Q: The target is a DUF190 domain-containing protein: MRVSLLVFRLPSGTPNAEVGKFVKKLYGQATSSWGGKYTYRRPGLLDGVPHRKLLRGVVIVQRKDLAKVLAFLGEWKALVEVREIRPTVEDLQFLEKEPSAHGGGW

The starting nanobody is: QWQLVESGGGLVQAGGSLRLSCTASGFTYPILGMGWYRQTAGNEREWVAFILDDGNADYADSVKGRFTISRDNAKNTVYLQMNSLKPEDTAVYYCAALKSRRGYPFHWGQGTPVTVSS

Predicted starting complex, target first:
Amino acid sequence: MRVSLLVFRLPSGTPNAEVGKFVKKLYGQATSSWGGKYTYRRPGLLDGVPHRKLLRGVVIVQRKDLAKVLAFLGEWKALVEVREIRPTVEDLQFLEKEPSAHGGGW
Amino acid sequence: QWQLVESGGGLVQAGGSLRLSCTASGFTYPILGMGWYRQTAGNEREWVAFILDDGNADYADSVKGRFTISRDNAKNTVYLQMNSLKPEDTAVYYCAALKSRRGYPFHWGQGTPVTVSS
């Protein structure tokens, strides 16, 4: 299994509202209903990708999924560094989990 | 100085095909990935397809099965074969590239317009 480490951020000067949108679109967002009538999660890109989030802006993915994640980062004009890494056993456990099919569309 | 030059855009009837090309020059390090994005007036740029130096590729859902991205690493060129075109595919198509050693920022071409008439 080939594993890639991604380190990324948005450009300096990006408005906080746009940073918030980026975070939600990438990592997903919990959405609560009015008065608790219904609750659901709005899925992000990574909900459909086996990954491990190490820190904000630091994510491990399989190489086979890297193109999709890089394409998203490019769409948001993110600054990105990529390295191939030797994964730990714990990293592999995160990467071998199937993404949730019940998180909604993406 | 990096330059990305797109070509192959134009006017085509719905159901038709086009092949876009993008050639990278002036870079110091190998290119990790290249891809295509598109933009219509008043809208944000959206991803279309992206391909890595090992041939791994992925596509936006709206183009899967119709578009194919390929890469000639020796020529530092990426191609987008666009089949079964729809009016909704009308946009300016931009090439993007990410180098392998210092991966940021993404480098962008000037764009090539594609118009799909009904």
């Amino acid at each position: 299994m080939r594993v890639s480490l991604l380190v990324f951020r948005l450009p300096s000067g990006t408005p906080n509202a746009e940073v918030g949108k980026f975070v939600k679109k990438l990592y997903g967002q919990a959405t609560s209903s009015w008065g608790g009538k219904y609750t659901y999660r709005r899925p992000g890109l990574l909900d459909g990708v086996p990954h491990r989030k190490l820190l904000r802006g630091v994510v491990i993915v399989q190489r086979k999924d890297l193109a999709k994640v890089l394409a998203f980062l490019g769409e948001w004009k993110a600054l990105v560094e990529v390295r191939e890494i030797r994964p730990t056993v714990e990293d592999l456990q995160f990467l071998e989990k199937e993404p949730s099919a019940h998180g909604g569309g993406w | 100085q990096w330059q990305l030059v797109e070509s192959g855009g134009g006017l085509v009837q719905a159901g038709g095909s086009l092949r876009l090309s993008c050639t990278a020059s002036g870079f110091t390090y190998p290119i990790l990935g290249m891809g295509w994005y598109r933009q219509t007036a008043g809208n944000e740029r959206e991803w279309v397809a992206f391909i890595l130096d090992d041939g791994n590729a992925d596509y936006a859902d709206s183009v899967k099965g119709r578009f194919t991205i390929s890469r000639d690493n020796a020529k530092n060129t990426v191609y987008l074969q666009m089949n079964s075109l729809k009016p909704e595919d009308t946009a300016v198509y931009y090439c993007a590239a990410l180098k392998s050693r210092r991966g940021y920022p993404f480098h962008w071409g000037q764009g090539t317009p594609v118009t799909v008439s009904s």

A: Every structure and outcome here is a computed prediction, with nothing measured in a lab.

Q: Numbering straight along each chain, how do the binder's CDR2 swaps Asn56Asp and Ala57Met fare?

A: They bring a large predicted loss, so the starting design stays. Originally both residues lie at the edge of the target's helix, grazing Ala67, and Asn56 also brushes target Arg63 and Lys64. The candidate cannot be placed reliably on the target, so its contacts cannot tell us whether the added charge or the added bulk is responsible.

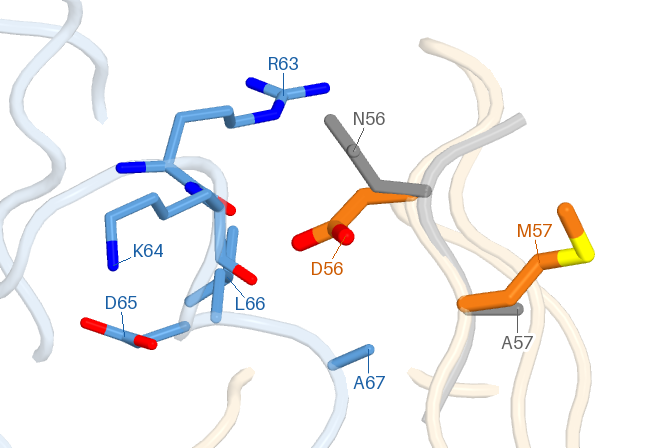
Asn56Asp and Ala57Met are laid onto the earlier pose beside target Arg63, Lys64 and Ala67, with old side chains gray, new ones orange and target residues blue. Dashes in these pictures mark polar contacts in a single prediction; the description keeps to bonds found in a majority of the models.

Q: What about Arg101Trp, Gly103Leu and Phe106Trp in CDR3?

A: That is a predicted gain, and the candidate becomes the best design so far. Gly103 only skims the target's strand, whereas Leu103 rests against its Leu79, Val80 and Glu81. Phe106 meets target Gly74, while Trp106 also reaches Leu70, Leu73 and Lys77 and hydrogen-bonds to the Ala78 backbone. Trp101 makes only glancing contact. Covering more nonpolar surface probably helps, though no single swap can take the credit.

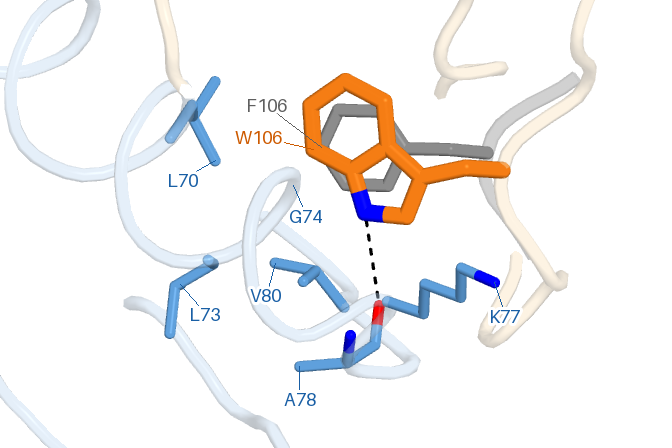
Phe106Trp is shown with target Leu70, Leu73, Gly74, Lys77 and Ala78.

Q: On that design, what does Phe50Trp in CDR2 do?

A: It causes a large predicted loss and is dropped. Phe50 sits against Ala67, Leu70 and Ala71 on the target's helix, and with tryptophan no dependable pose emerges. The small alanines presumably let the helix come close enough to fit a phenyl ring but leave little room for an indole.

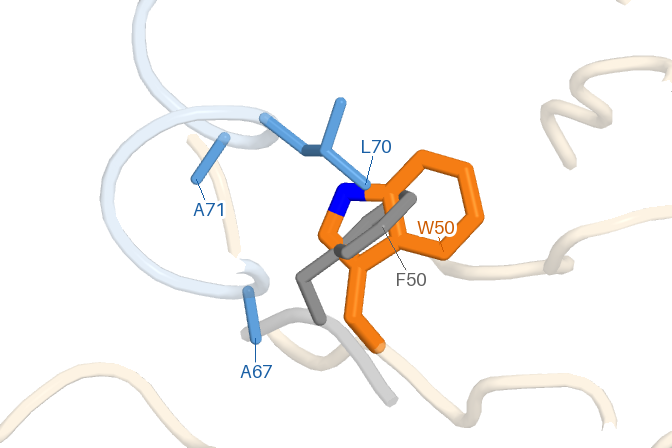
Phe50Trp appears beside target Ala67, Leu70 and Ala71.

Q: And Tyr104Ala in CDR3?

A: The result is a predicted gain, and Ala104 is carried forward. In the preceding design, Tyr104 only grazes target Leu79 and Val80. Ala104 makes a backbone-to-backbone hydrogen bond with Val80, as tyrosine does in the starting design. A smaller side chain may let the altered loop settle against the strand again, although binder Leu103 gives up its contact with target Glu81.

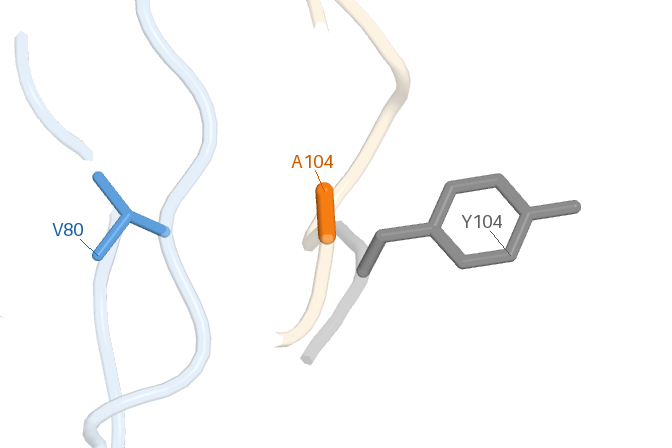
Tyr104Ala is shown next to target Val80.

Q: How do Lys99Val and Trp106Phe, both in CDR3, compare with that?

A: They give a predicted gain, making this the best design so far. Neither lysine nor valine at 99 touches the target steadily. Phe106 keeps target Leu73 and Gly74 but loses tryptophan's other contacts, including the hydrogen bond. The contacts don't explain the improvement, but it cautions against crediting Trp106 with the earlier gain.

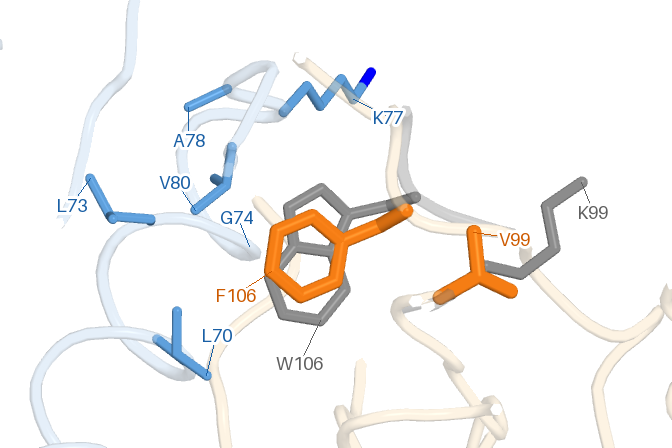
Trp106Phe and Lys99Val are shown with target Leu70, Leu73, Gly74 and Ala78.

Q: What happens with Asp54Leu in CDR2, plus Arg102Tyr and Pro105Met in CDR3?

A: A large predicted loss follows, and none is kept. Asp54 forms salt bridges with target Arg2 and Arg63, while leucine merely leans on Arg63. Binder Leu32, Phe50 and Leu52 also lose some packing. Position 102 stays peripheral, and 105 still meets target Leu79. Removing the arginines' negative partner is a plausible cause, though that swap is not tested alone.

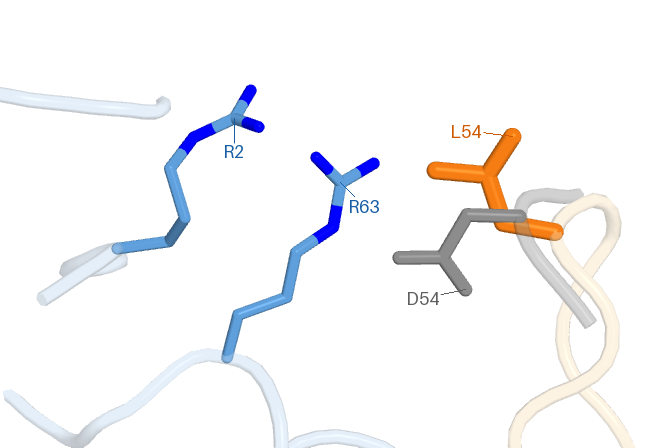
Asp54Leu is shown beside target Arg2 and Arg63.

Q: What about Leu32Trp in CDR1 with Leu103Tyr and Phe106His in CDR3?

A: This candidate is set aside with a large predicted loss. In the best design so far, Leu32 touches target Val82, Leu103 covers Val7, Leu79 and Val80, and Phe106 lies on Leu73 and Gly74. The candidate has no trustworthy pose. Larger rings might crowd the strands, or the more polar histidine might suit the helix poorly.

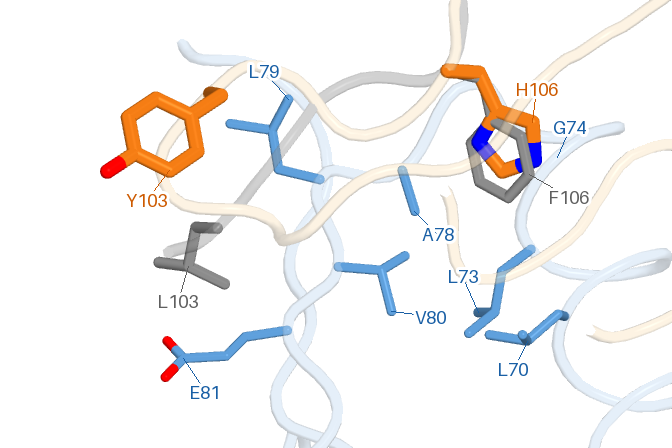
Leu103Tyr and Phe106His are laid onto the earlier pose near target Leu73, Gly74, Leu79 and Val80.

Q: How does Leu103Glu do alone?

A: The prediction is essentially unchanged, so leucine stays. Glutamate trades the packing on target Val7, Leu79 and Val80 for a salt bridge with Arg9. This position can reach both a nonpolar patch and a positive charge, and one interaction seems to compensate for the other.

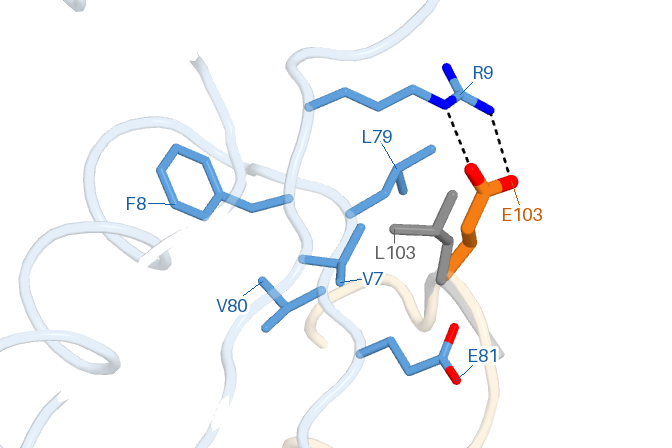
Leu103Glu appears with target Val7, Arg9, Leu79 and Val80.

Q: And Ala104Ser with Pro105Lys, further along CDR3?

A: They come out about level and are not adopted. Ser104 keeps the backbone bond to target Val80, which needs no side-chain atoms. Lys105 only brushes target Leu79, where proline sits snugly, but binder Leu103 picks up contact with target Arg9 and a backbone hydrogen bond to Glu81. These changes may offset each other.

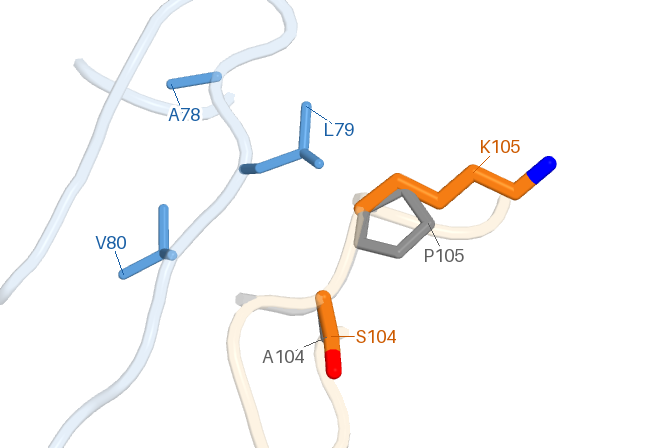
Ala104Ser and Pro105Lys are shown by target Ala78, Leu79 and Val80.

Q: What comes of Leu103His with Ala104Ile?

A: The pair produces a predicted loss and is discarded. His103 retains target Val7 but lets go of Leu79 and Val80, with no salt bridge in exchange. Ile104 preserves the backbone bond, while binder Asp58 slips off target Ala67. Uncompensated loss of packing is a reasonable explanation, though the branched isoleucine could also contribute.

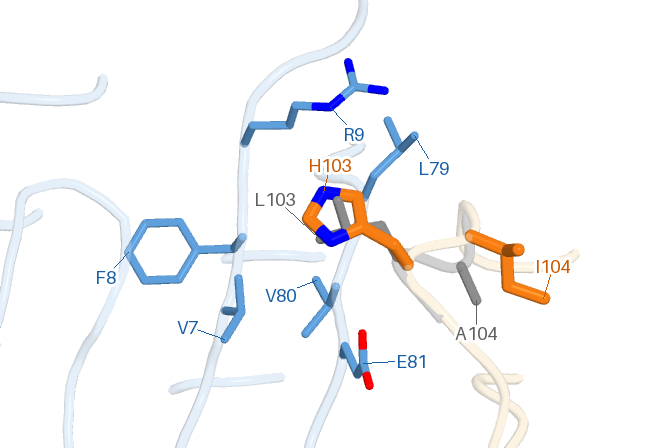
Leu103His and Ala104Ile appear beside target Val7, Leu79 and Val80.

Q: How about Leu32Phe, Leu103Gly and Pro105Thr together?

A: That is a predicted loss, so the best design so far stands. Phe32 reaches beyond target Val82 to Arg63, Leu66 and Leu70, and Thr105 still meets Leu79. Gly103 makes a backbone hydrogen bond to target Glu81 but has no side chain to cover the strands, and binder Leu98 loses target Val80. A looser CDR3 may outweigh the wider contact in CDR1.

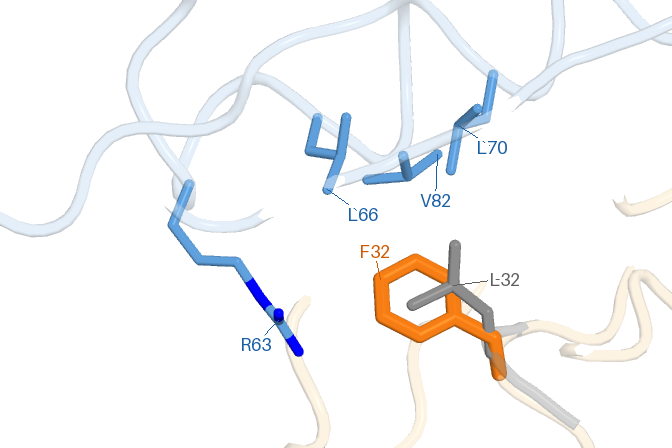
Leu32Phe is shown among target Arg63, Leu66, Leu70 and Val82.

Q: What does Leu32Asp do by itself?

A: It makes little predicted difference, and Leu32 is retained. Leucine lies against target Val82, which aspartate hardly reaches, while framework Trp47 gains contact with target Lys68. Since a short, charged side chain is tolerated here, the leucine's packing probably contributes little.

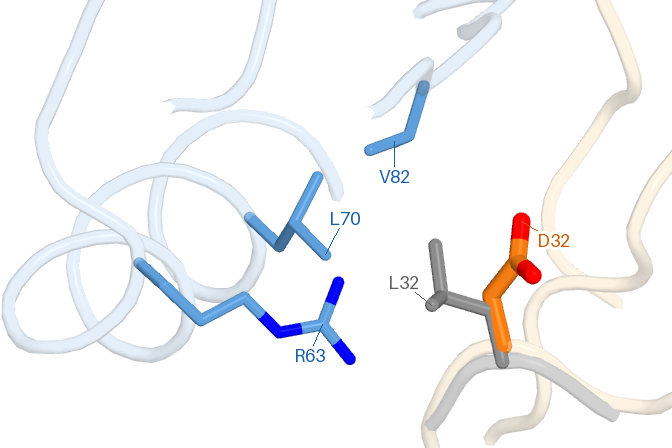
Leu32Asp appears with target Arg63, Leu70 and Val82.

Q: And Leu103Met with Ala104Met?

A: There is no clear predicted gain or loss, so neither is kept. Met103 covers the same target residues as leucine, adding Phe8 and a backbone hydrogen bond to Glu81. Met104 holds the backbone bond to target Val80. Flexible, nonpolar methionine seems an adequate substitute, but the extra contacts bring no evident advantage.

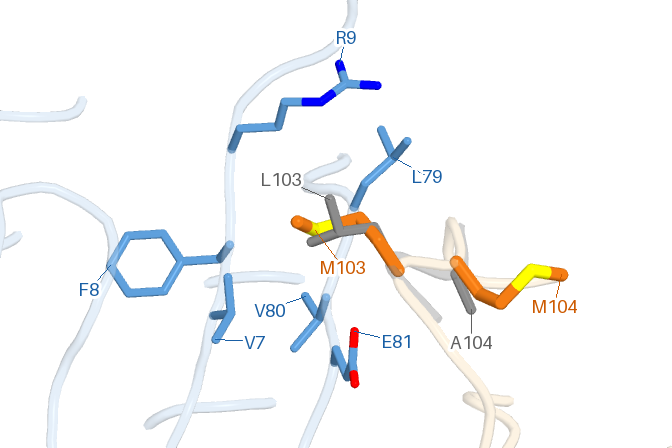
Leu103Met and Ala104Met are shown with target Val7, Phe8, Val80 and Glu81.

Q: How do Val99Ala and Trp101Arg fare in CDR3?

A: The prediction holds steady, and the design stays as it is. Position 99 still has no stable target contact, and arginine at 101 skims target Val80 and Glu81 much as tryptophan does. Binder Arg102 settles against Glu81. Both swapped positions appear to lie outside the core interface.

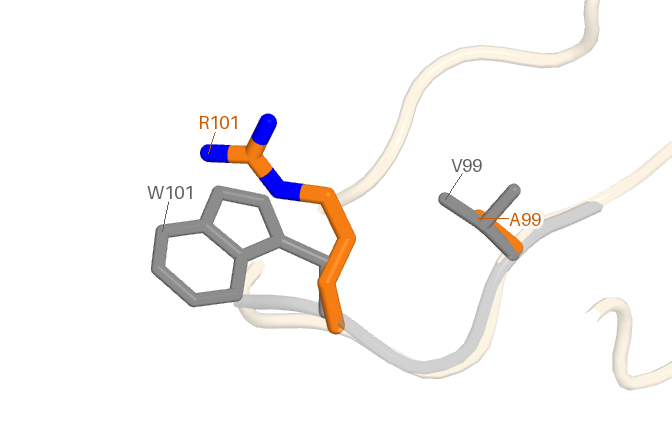
Trp101Arg and Val99Ala are shown with no target residue near enough to draw.

Q: What about Arg102Thr and Leu103Lys in the same loop?

A: The predicted loss is large, and both are rejected. Thr102 stays as marginal as arginine, but Lys103 leaves target Val7, Leu79 and Val80 to lie against Glu81. Target Val80 also loses its backbone bond with binder Ala104 and its packing with Leu98. A positive charge near target Arg9 may displace the loop, which would fit glutamate being tolerated, though Thr102 cannot be excluded.

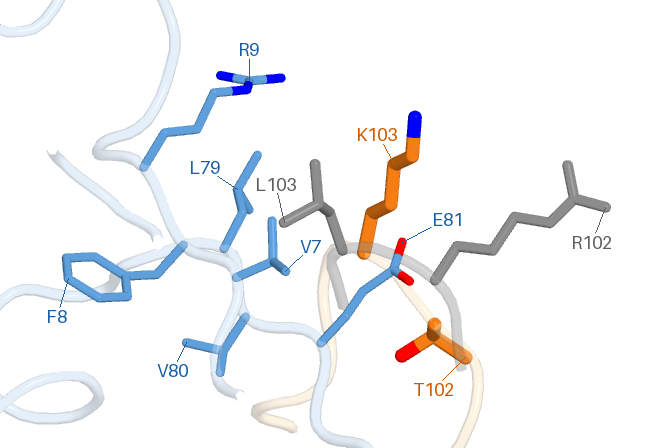
Leu103Lys and Arg102Thr appear by target Val7, Arg9, Val80 and Glu81.

Q: What is the effect of Asp58Gly in CDR2 with Trp101Tyr and Phe106Tyr in CDR3?

A: It is roughly neutral in the prediction, so these are not taken up. Gly58 gives up aspartate's packing on target Ala67 and Lys68, and Tyr101 remains at the fringe. Tyr106 keeps target Leu73 and Gly74, adds Val80 and hydrogen-bonds to the Leu70 backbone. The changes may cancel, or each may matter little.

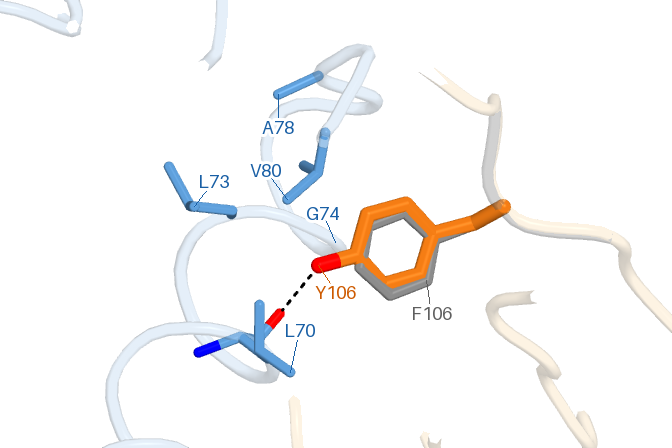
Phe106Tyr is shown with target Leu70, Leu73, Gly74 and Val80.

Q: Which design ranks best overall?

A: It is the one carrying Lys99Val, Arg101Trp, Gly103Leu and Tyr104Ala, with position 106 back at phenylalanine. It shows a large predicted gain over the start and a confidently modelled interface.

Its sequence is: QWQLVESGGGLVQAGGSLRLSCTASGFTYPILGMGWYRQTAGNEREWVAFILDDGNADYADSVKGRFTISRDNAKNTVYLQMNSLKPEDTAVYYCAALVSWRLAPFHWGQGTPVTVSS

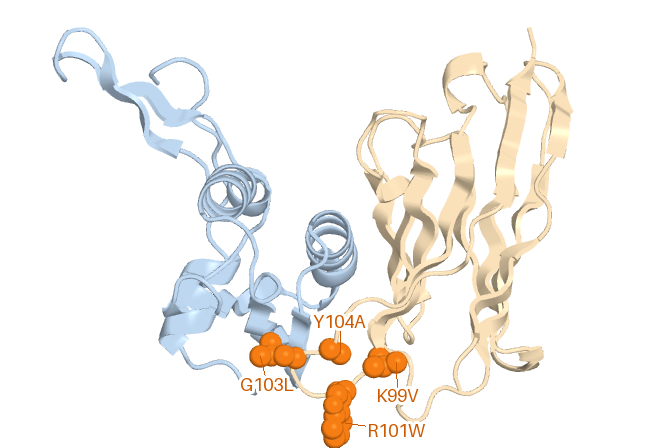
The whole final complex shows the target in pale blue and the binder in pale orange, with side chains that differ from the start as orange spheres.

Q: So what does this target want from a binder?

A: Along the target's helix, the predictions favor aromatic and nonpolar packing from binder Tyr37, Trp47, Phe50, Leu52, Leu98, Phe106 and Trp108. Of these, only 50 and 106 are varied: 50 prefers phenylalanine to tryptophan, while 106 appears more accommodating. Acidic Asp53 and Asp54 complement target Arg63, with Asp54 also reaching Arg2.

Along the strands, they favor a backbone hydrogen bond from binder 104 to target Val80, with alanine preferred to tyrosine. Binder 103 does best with leucine or methionine on the nonpolar patch, or glutamate paired with target Arg9.

The clearest thing to avoid is tryptophan at 50. Less certainly, because those swaps come in groups, the predictions disfavor removing the charge at 54, combining Asp56 with Met57, placing an aromatic ring at 32 or histidine at 106, and putting lysine, histidine, tyrosine or glycine at 103.